Scientist: The surface our binder covers is a stretch of strand, mixing hydrophobic and acidic side chains, together with nearby helices and loops. It belongs to a LuxR family transcriptional regulator from Alicyclobacillus ferrooxydans, and the binder is a nanobody.

The target sequence is: MKYQEQKTQAGVYHIKNKRNQLSFVDSTRNINTIQRQRFMLEHHTHPNKSLQADWDKFGADAFAFEVLEILEKEPDEYYDLKGSLKKLKEKWVQQLQPVGHTGY

The starting nanobody is: DVQLVESGGGLVQPGGSLRLSCAYSGSGLSIARVDWYRQAPGKERELVAGIGLELFSSADSTNYADSVKGRFTISRDSAKNTVYLQMNSLKPEDTAVYYCNARLLPYTPGPDYWGQGTQVTVSS

In silico complex, binder last:
């Protein structure tokens, strides 16, 4: 199976617990995979155990999924996608993290 | 092209209120996320509040910096292509130039769109 013909957009998203305002902030090379995050939570198989525990405790309606920013690709010959996504994720973690709390 | 116009800034006494507006226009665009940032003299620009579309519902998702939580409210009027920042119980430390930033998702990957900013001054 080849990669899908649709254009892929890399970026940063979060899954926000509306009850405690904590966020699971993560980057992805393809924002279409965010549906897989929801699928894993619904089926109790998400690799982030603290996020899964709160999902199971508070229910799906307590959580919001949101794309925060699409990574703008540079047009040059050399492009560090992994490093760029890491920097973008770190920016959003810093901006969204409540004072005195560690997110998921 | 997307154009953003901030308005509603001004001079206000401590404890006062202001309502900022970020009006956006352009080709029939779906604004996925609008963030308000502020920058005080000598400081880095910081996120104040944001509003974005939830992926799996028709609801808006909002977020606030801890320093403004409970005092500021962000809202969207999609019919007017405008995002509002209601600022209550203003303090001198809220003095800054306030900028709105818009991102078009998923249709227009690319640079952020920024307004020119509106000055908010909280002083007696």
């Amino acid at each position: 199976m080849k990669y899908q013909e649709q254009k892929t957009q890399a970026g940063v998203y979060h899954i926000k617990n509306k009850r405690n305002q904590l966020s699971f902030v993560d980057s992805t090379r393809n924002i279409n995979t965010i549906q897989r995050q929801r699928f894993m939570l619904e089926h109790h198989t998400h690799p982030n155990k603290s996020l899964q525990a709160d999902w199971d405790k508070f229910g799906a309606d307590a959580f919001a999924f949101e794309v925060l920013e699409i990574l703008e690709k540079e047009p040059d010959e050399y492009y560090d996608l992994k490093g760029s996504l890491k920097k973008l994720k770190e920016k959003w973690v810093q901006q969204l993290q409540p004072v005195g709390h560690t997110g998921y | 092209d997307v154009q953003l116009v901030e308005s509603g800034g001004g001079l206000v006494q401590p404890g006062g209120s202001l309502r900022l507006s970020c009006a956006y226009s352009g080709s029939g665009l779906s604004i996925a996320r609008v963030d308000w940032y502020r920058q005080a003299p000598g400081k880095e620009r910081e996120l104040v509040a944001g509003i974005g579309l939830e992926l799996f519902s028709s609801a808006d998702s909002t977020n606030y910096a801890d320093s403004v939580k409970g005092r500021f409210t962000i809202s969207r009027d999609s019919a007017k292509n405008t995002v509002y920042l209601q600022m209550n119980s203003l303090k001198p430390e809220d003095t800054a130039v306030y900028y709105c930033n818009a991102r078009l998702l998923p249709y227009t990957p690319g640079p952020d769109y920024w307004g020119q900013g509106t000055q908010v001054t909280v002083s007696s």

How do they meet?

Colleague: The nanobody's CDR2 lies against the target's strand around Phe65 and reaches the helix bearing Ile34 and Arg38. CDR1 meets the target's Glu66, CDR3 lies near Glu69 and Gln9, and the framework touches the helix bearing Gln95. Numbering runs sequentially along each chain, with no antibody scheme. All the structures and binding changes here are computed, and none is measured.

Scientist: Each variant is made from the best design so far, which it replaces only if predicted binding improves. What does L53P+L105I do?

Colleague: It is expected to help, so both mutations are carried forward. Position 53 in CDR2 only grazes the target's Phe65 and Glu66 with either side chain, and position 105 in CDR3 makes no lasting contact. The contacts don't explain the gain or show which mutation supplies it.

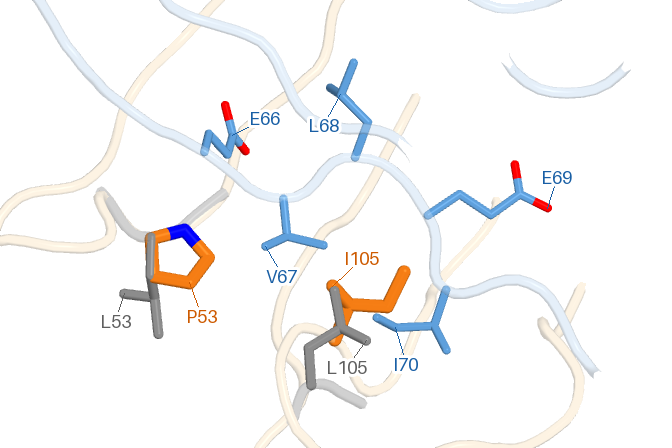
L53P+L105I near the target's Glu66 to Ile70, with old side chains gray, new ones orange and target residues blue. Dashes in these pictures mark polar contacts in a single prediction; the text counts only contacts that most of the models share.

Scientist: What about L55F+F56M, in CDR2?

Colleague: Predicted binding is much weaker, and the variant has no reliable placement on the target. The binder's Leu55 normally nestles against the target's Ile34, Phe65 and Val67, with a backbone hydrogen bond to Phe65, while its Phe56 rests on Gln35, Arg38 and Phe65. Both replacements are hydrophobic, so shape probably matters, though neither can be singled out.

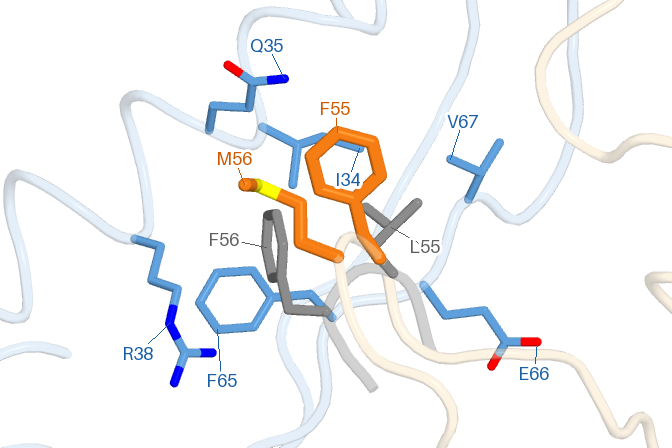
L55F+F56M with the target's Ile34, Gln35, Arg38 and Phe65 to Val67.

Scientist: And P53R?

Colleague: Predicted binding is essentially unchanged, so proline stays. Arginine, like proline, only skims the target's Phe65 and Glu66, forming no salt bridge. Elsewhere, the binder's Asp112 comes close to the target's Glu69, a pairing of like charges.

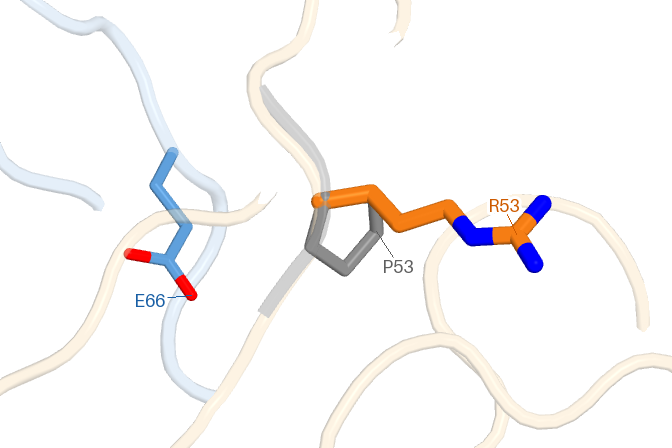
P53R beside the target's Glu66.

Scientist: What happens with E54G?

Colleague: The predicted effect is strongly negative. The binder's Glu54 forms a salt bridge with the target's Lys18 and leans on Ala64. Glycine keeps neither contact, and the nanobody sits differently. Removing the side chain may also leave CDR2 too flexible.

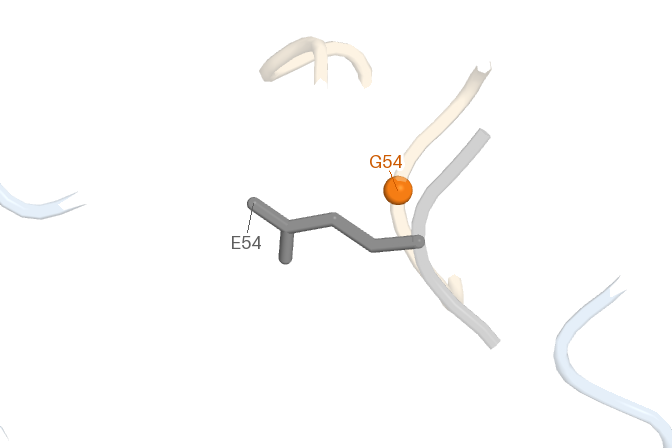
E54G, with the old binder laid onto the new pose and no target residue close enough to draw.

Scientist: How does F56V+P111R fare?

Colleague: It is expected to hurt badly, and no dependable binding arrangement emerges. Valine is probably too short to replace the binder's Phe56 against the target's Gln35, Arg38 and Phe65. Pro111 in CDR3 only brushes the target's Glu72, but its replacement could share the blame.

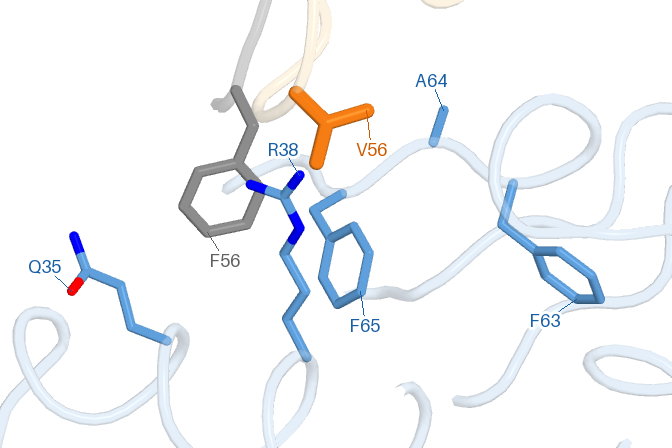
F56V, with the variant laid onto the earlier pose beside the target's Gln35, Arg38 and Phe65.

Scientist: What does E54K do?

Colleague: It has little predicted effect, and glutamate is retained. The pose changes: the binder's Lys54 lies against the target's Tyr104, leaving Lys18 and Ala64. So the salt bridge is not indispensable. Perhaps a long side chain can find another resting place where glycine cannot.

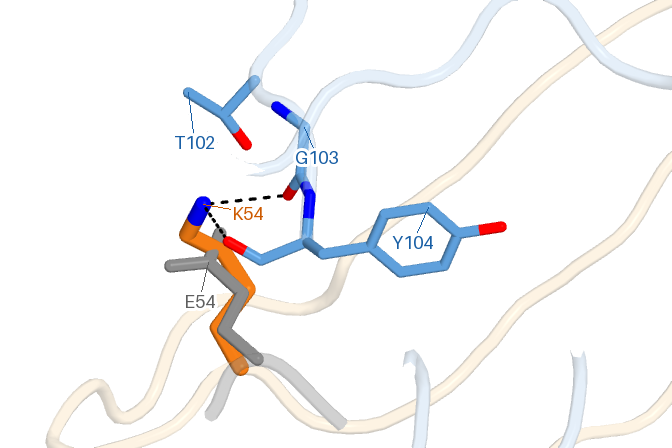
E54K near the target's Thr102, Gly103 and Tyr104, with the old binder laid onto the new pose.

Scientist: And G52R, also in CDR2?

Colleague: Predicted binding falls sharply, with no trustworthy pose. The binder's Gly52 lies close enough to the target's Glu66 to hydrogen-bond through its backbone. Arginine complements that acid in charge, but its bulk probably disturbs the close approach.

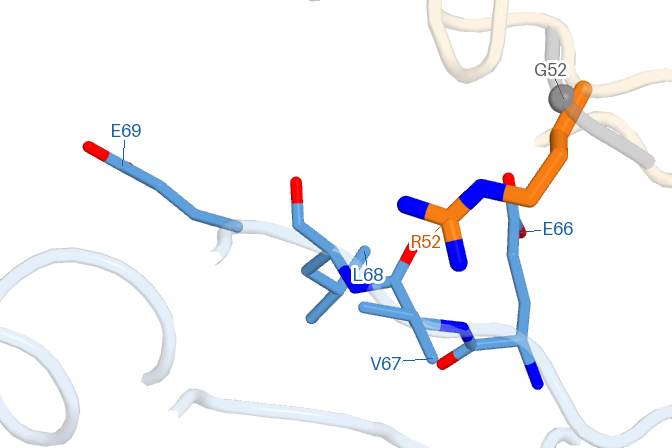
G52R, with the variant laid onto the earlier pose beside the target's Glu66 to Glu69.

Scientist: What about R103Y, in CDR3?

Colleague: That is expected to hurt. The binder's Arg103 forms a salt bridge with the target's Glu69, despite the positive Lys91 nearby. Tyrosine still touches Glu69 and hydrogen-bonds to it, but offers no charge. The framework's Tyr37 also loses its hold on the target's Gln95. New contacts with the target's Trp92 and Ile70 apparently don't compensate.

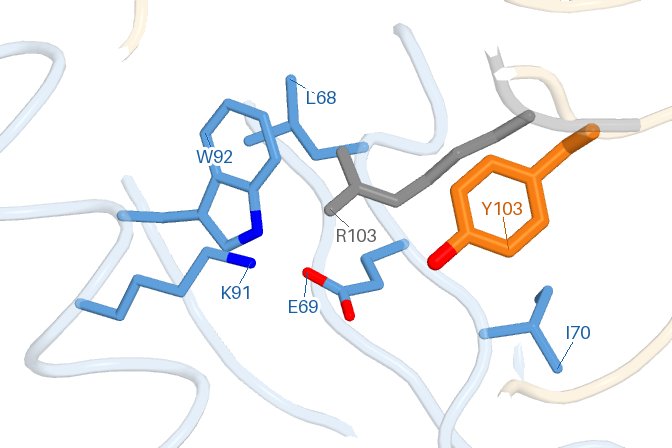
R103Y with the target's Leu68, Glu69, Ile70, Lys91 and Trp92.

Scientist: How about F56N?

Colleague: The predicted effect is large and negative, and the nanobody's placement becomes uncertain. This mutation comes alone, so it shows that the binder's position 56 matters in itself. Small, polar asparagine presumably cannot replace a broad ring lying against the target's Gln35, Arg38 and Phe65.

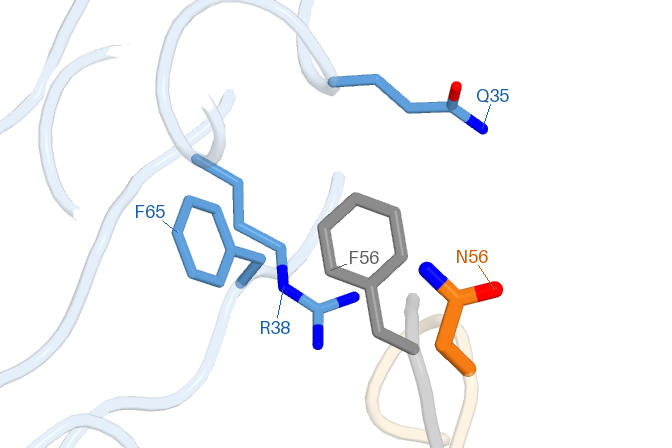
F56N, with the variant laid onto the earlier pose beside the target's Gln35, Arg38 and Phe65.

Scientist: What comes of D112G, in CDR3?

Colleague: Predicted binding is stronger, making this the best design so far. Neither residue holds a contact with the target, but the neighbours change. The binder's Tyr107 settles on the target's Ile70, Pro109 meets Glu72, and Gly110 forms a backbone hydrogen bond with Ile70's backbone. Framework contacts with the target's Leu96 and Pro98 are lost. Glycine may let the loop settle closer, while removing a negative charge from an acidic neighbourhood.

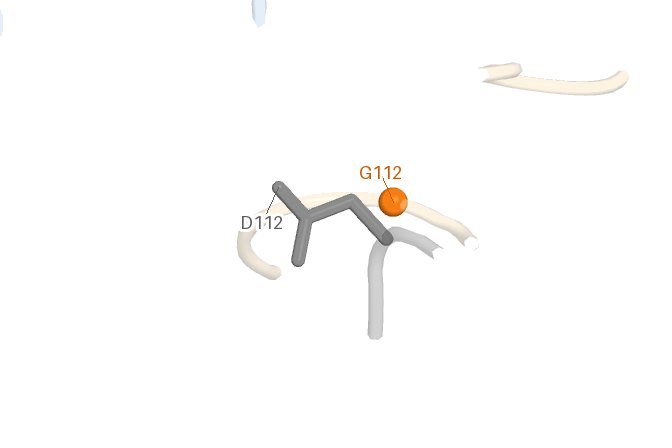
D112G, with no target residue close enough to draw.

Scientist: What does R33P+L55N do on that background?

Colleague: It is expected to hurt greatly, and no convincing complex forms. In CDR1, proline cannot reproduce Arg33's salt bridge to the target's Glu66, and is unlikely to reach Leu68. In CDR2, asparagine puts a polar group where Leu55 meets the target's hydrophobic Ile34, Phe65 and Val67. Either could be responsible.

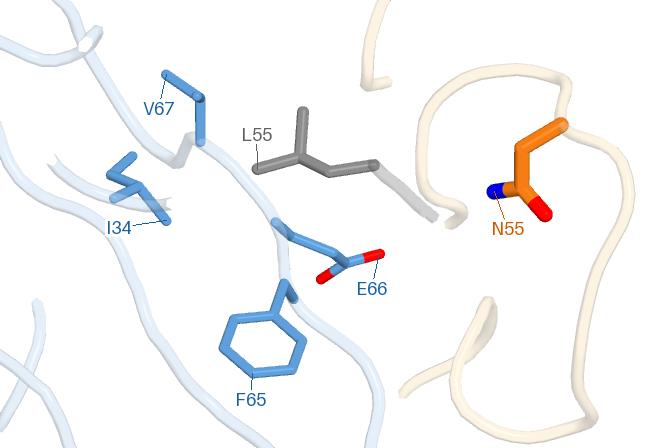
L55N, with the variant laid onto the earlier pose beside the target's Ile34 and Phe65 to Val67.

Scientist: And L104P+P111Y?

Colleague: Here predicted binding is weaker. The binder's position 104 has no lasting target contact either way, and Tyr111 merely grazes the target's Glu72, where proline grazed Glu69 too. Elsewhere, the binder's Tyr37 stops resting on Gln95, while contacts with the target's Glu66, Leu96 and Pro98 return. Moving a proline may reshape CDR3, but the contacts give no clear cause.

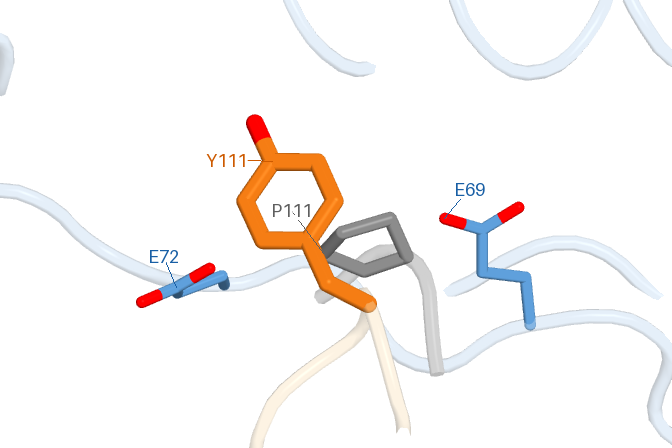
P111Y near the target's Glu69 and Glu72.

Scientist: What about P53R, now alongside Gly112?

Colleague: This time the predicted effect is positive, and it becomes the best design so far. The binder's Arg53 still only skims the target's Phe65 and Glu66, and its Ser61 loses some contact with Glu66, so the contacts don't explain the gain. Positive charge near an acidic strand may help at a distance, but the earlier neutral result suggests that the background matters.

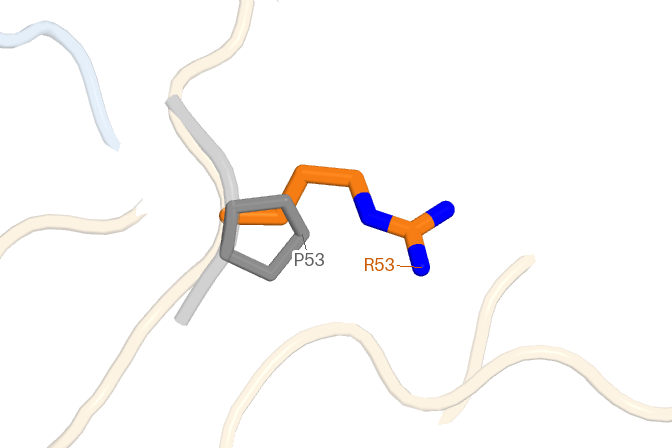
P53R, with no target residue near enough to be shown.

Scientist: How does G52H+L55W turn out?

Colleague: Predicted binding is far weaker, without a credible pose. Both mutations add bulk to CDR2: histidine where glycine just touches the target's Glu66, and tryptophan where leucine fits against Ile34 and Phe65 to Val67. Crowding is plausible at either position.

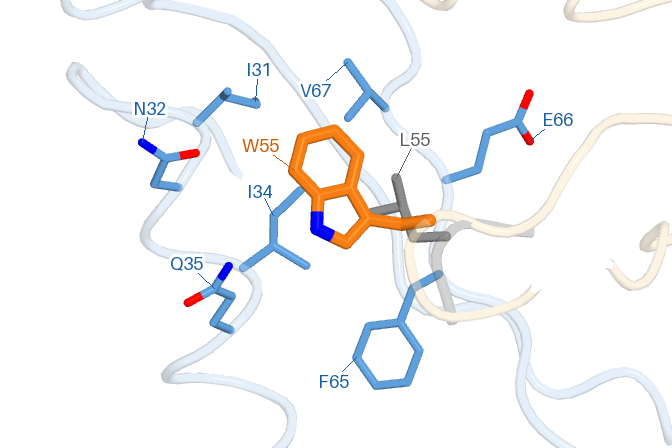
L55W among the target's Ile31, Ile34, Gln35 and Phe65 to Val67.

Scientist: And G52M+Y107V?

Colleague: This pair is expected to hurt severely. The binder's Met52 does lie against the target's Glu66. But Tyr107 in CDR3 had covered the target's Ile31, Val67 and Ile70, with a backbone hydrogen bond to Gln9, and valine only brushes Gln9 and Ile70. The binder's Tyr37 also slips from Gln95. Uncovering that hydrophobic patch probably costs something, though methionine may contribute.

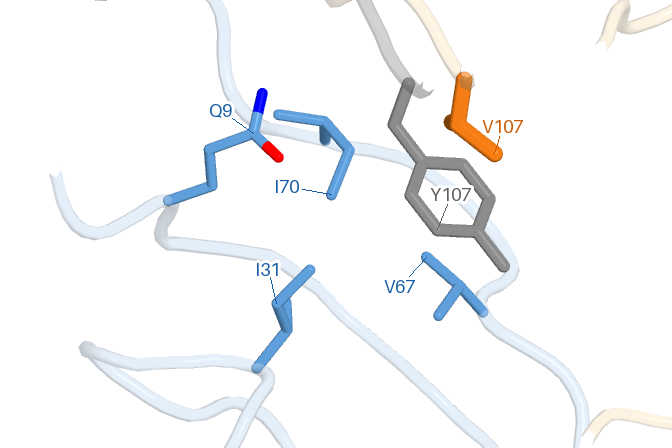
Y107V with the target's Gln9, Ile31, Val67 and Ile70.

Scientist: What happens with R33H+F56L?

Colleague: The predicted effect is strongly negative. The binder's His33 scarcely reaches the target's Glu66, giving up the salt bridge and the Leu68 contact. Its Leu56 keeps Arg38 and Phe65 but misses Ile34 and Gln35. The binder's Arg103 also leaves the target's Glu69 and meets Trp92, and its Leu47 leaves Gln95. Both replacements seem too short, though their shares can't be separated.

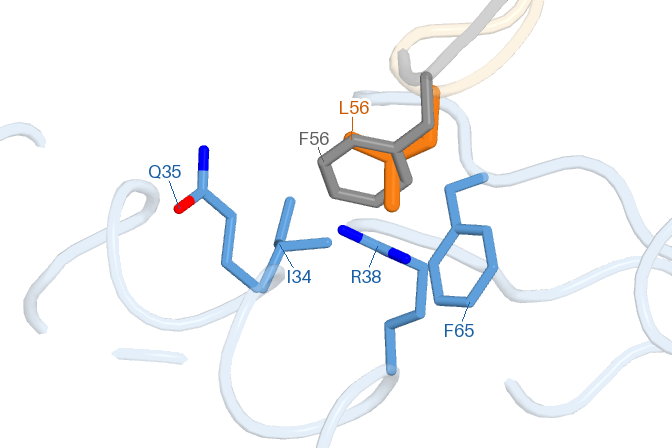
F56L with the target's Ile34, Gln35, Arg38 and Phe65.

Scientist: What about G110S, in CDR3?

Colleague: Predicted binding drops steeply. The binder's Gly110 hydrogen-bonds backbone to backbone with the target's Ile70, whereas serine only grazes Ile70 and Glu72. Farther away, the binder's Tyr37 loses Gln95 and its Phe56 loses Ile34. The loop may need a backbone shape that glycine adopts easily, or have no room for a side chain.

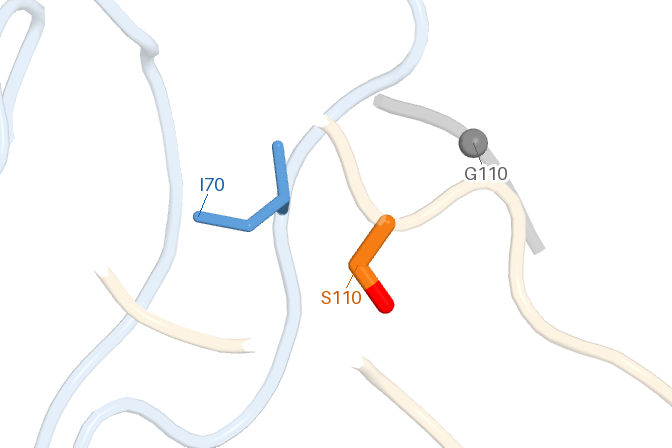
G110S beside the target's Ile70, with the old binder laid onto the new pose.

Scientist: And G52R+T108S?

Colleague: It is expected to hurt a great deal. The binder's Arg52 forms a salt bridge with the target's Glu66, but also approaches the positive Lys16. Meanwhile the binder's Arg33 loses Leu68 and its Tyr37 loses Gln95. Ser108 gives up only a faint touch on the target's Gln9. Arginine is the likelier cause, since G52R alone was also very unfavourable.

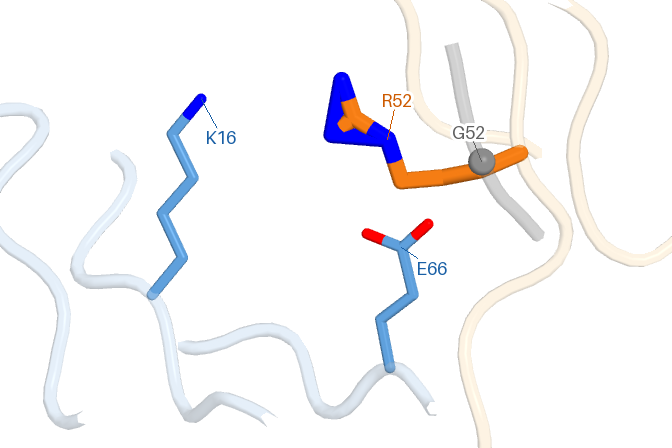
G52R with the target's Lys16 and Glu66.

Scientist: What does T108W do?

Colleague: Predicted binding is weaker. Threonine lightly touches the target's Gln9 and Ile70, and tryptophan, for all its size, only brushes Gln9. The binder's neighbouring Tyr107 loses the target's Ile31 and Val67, and the backbone hydrogen bond to Gln9 passes from Tyr107 to Pro106. The bulky ring probably shifts the loop, pulling Tyr107 partly off its patch.

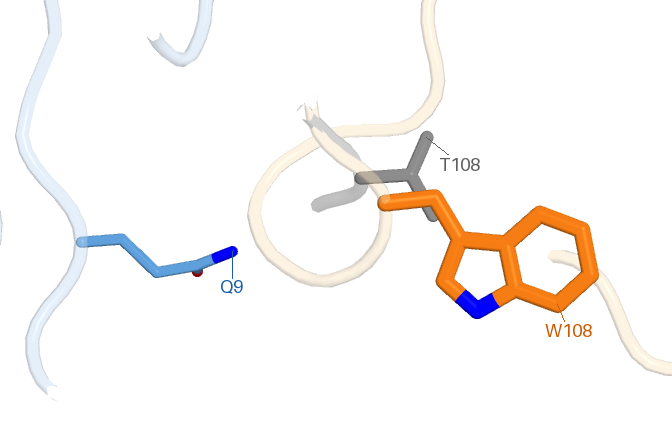
T108W beside the target's Gln9.

Scientist: Which design comes out best overall?

Colleague: The one carrying L53R+L105I+D112G relative to the start. Its predicted binding is much stronger, and its interface is modelled with confidence.

Its sequence is: DVQLVESGGGLVQPGGSLRLSCAYSGSGLSIARVDWYRQAPGKERELVAGIGRELFSSADSTNYADSVKGRFTISRDSAKNTVYLQMNSLKPEDTAVYYCNARLIPYTPGPGYWGQGTQVTVSS

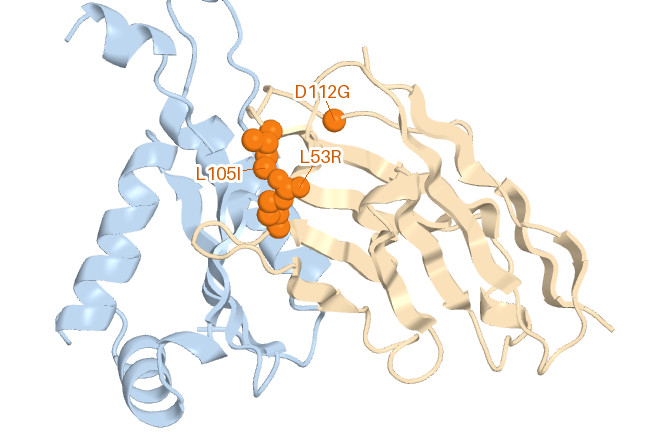
The whole final complex, with the target pale blue, the binder pale orange and side chains that differ from the start as orange spheres.

Scientist: So what does this target want from a binder?

Colleague: The predictions favor hydrophobic side chains of the right shape around its strand. The binder's Leu55 fits against the target's Ile34, Phe65 and Val67, its aromatic Phe56 against Gln35 and Arg38, and its Tyr107 over Ile31, Val67 and Ile70. Of these, only Phe56 was changed alone.

They also favor long positive side chains at the strand's acids, with the binder's Arg33 meeting Glu66 and its Arg103 meeting Glu69. The binder's Glu54 pairs with the target's Lys18, though lysine there does about as well in another pose. In the framework, Tyr37 and Leu47 rest on the target's Gln95, and several variants with weaker predicted binding loosen that contact.

Glycine is favored at binder positions 52 and 110, where the backbone approaches the target, and over aspartate at 112. The mutations to avoid are those that add bulk at 52 or 108, add a side chain at 110, strip the side chain from 54, shrink 56 or remove the charge at 103. The predicted gains all come from positions with little direct contact, so the predictions favor keeping the main contacts and adjusting the loops around them.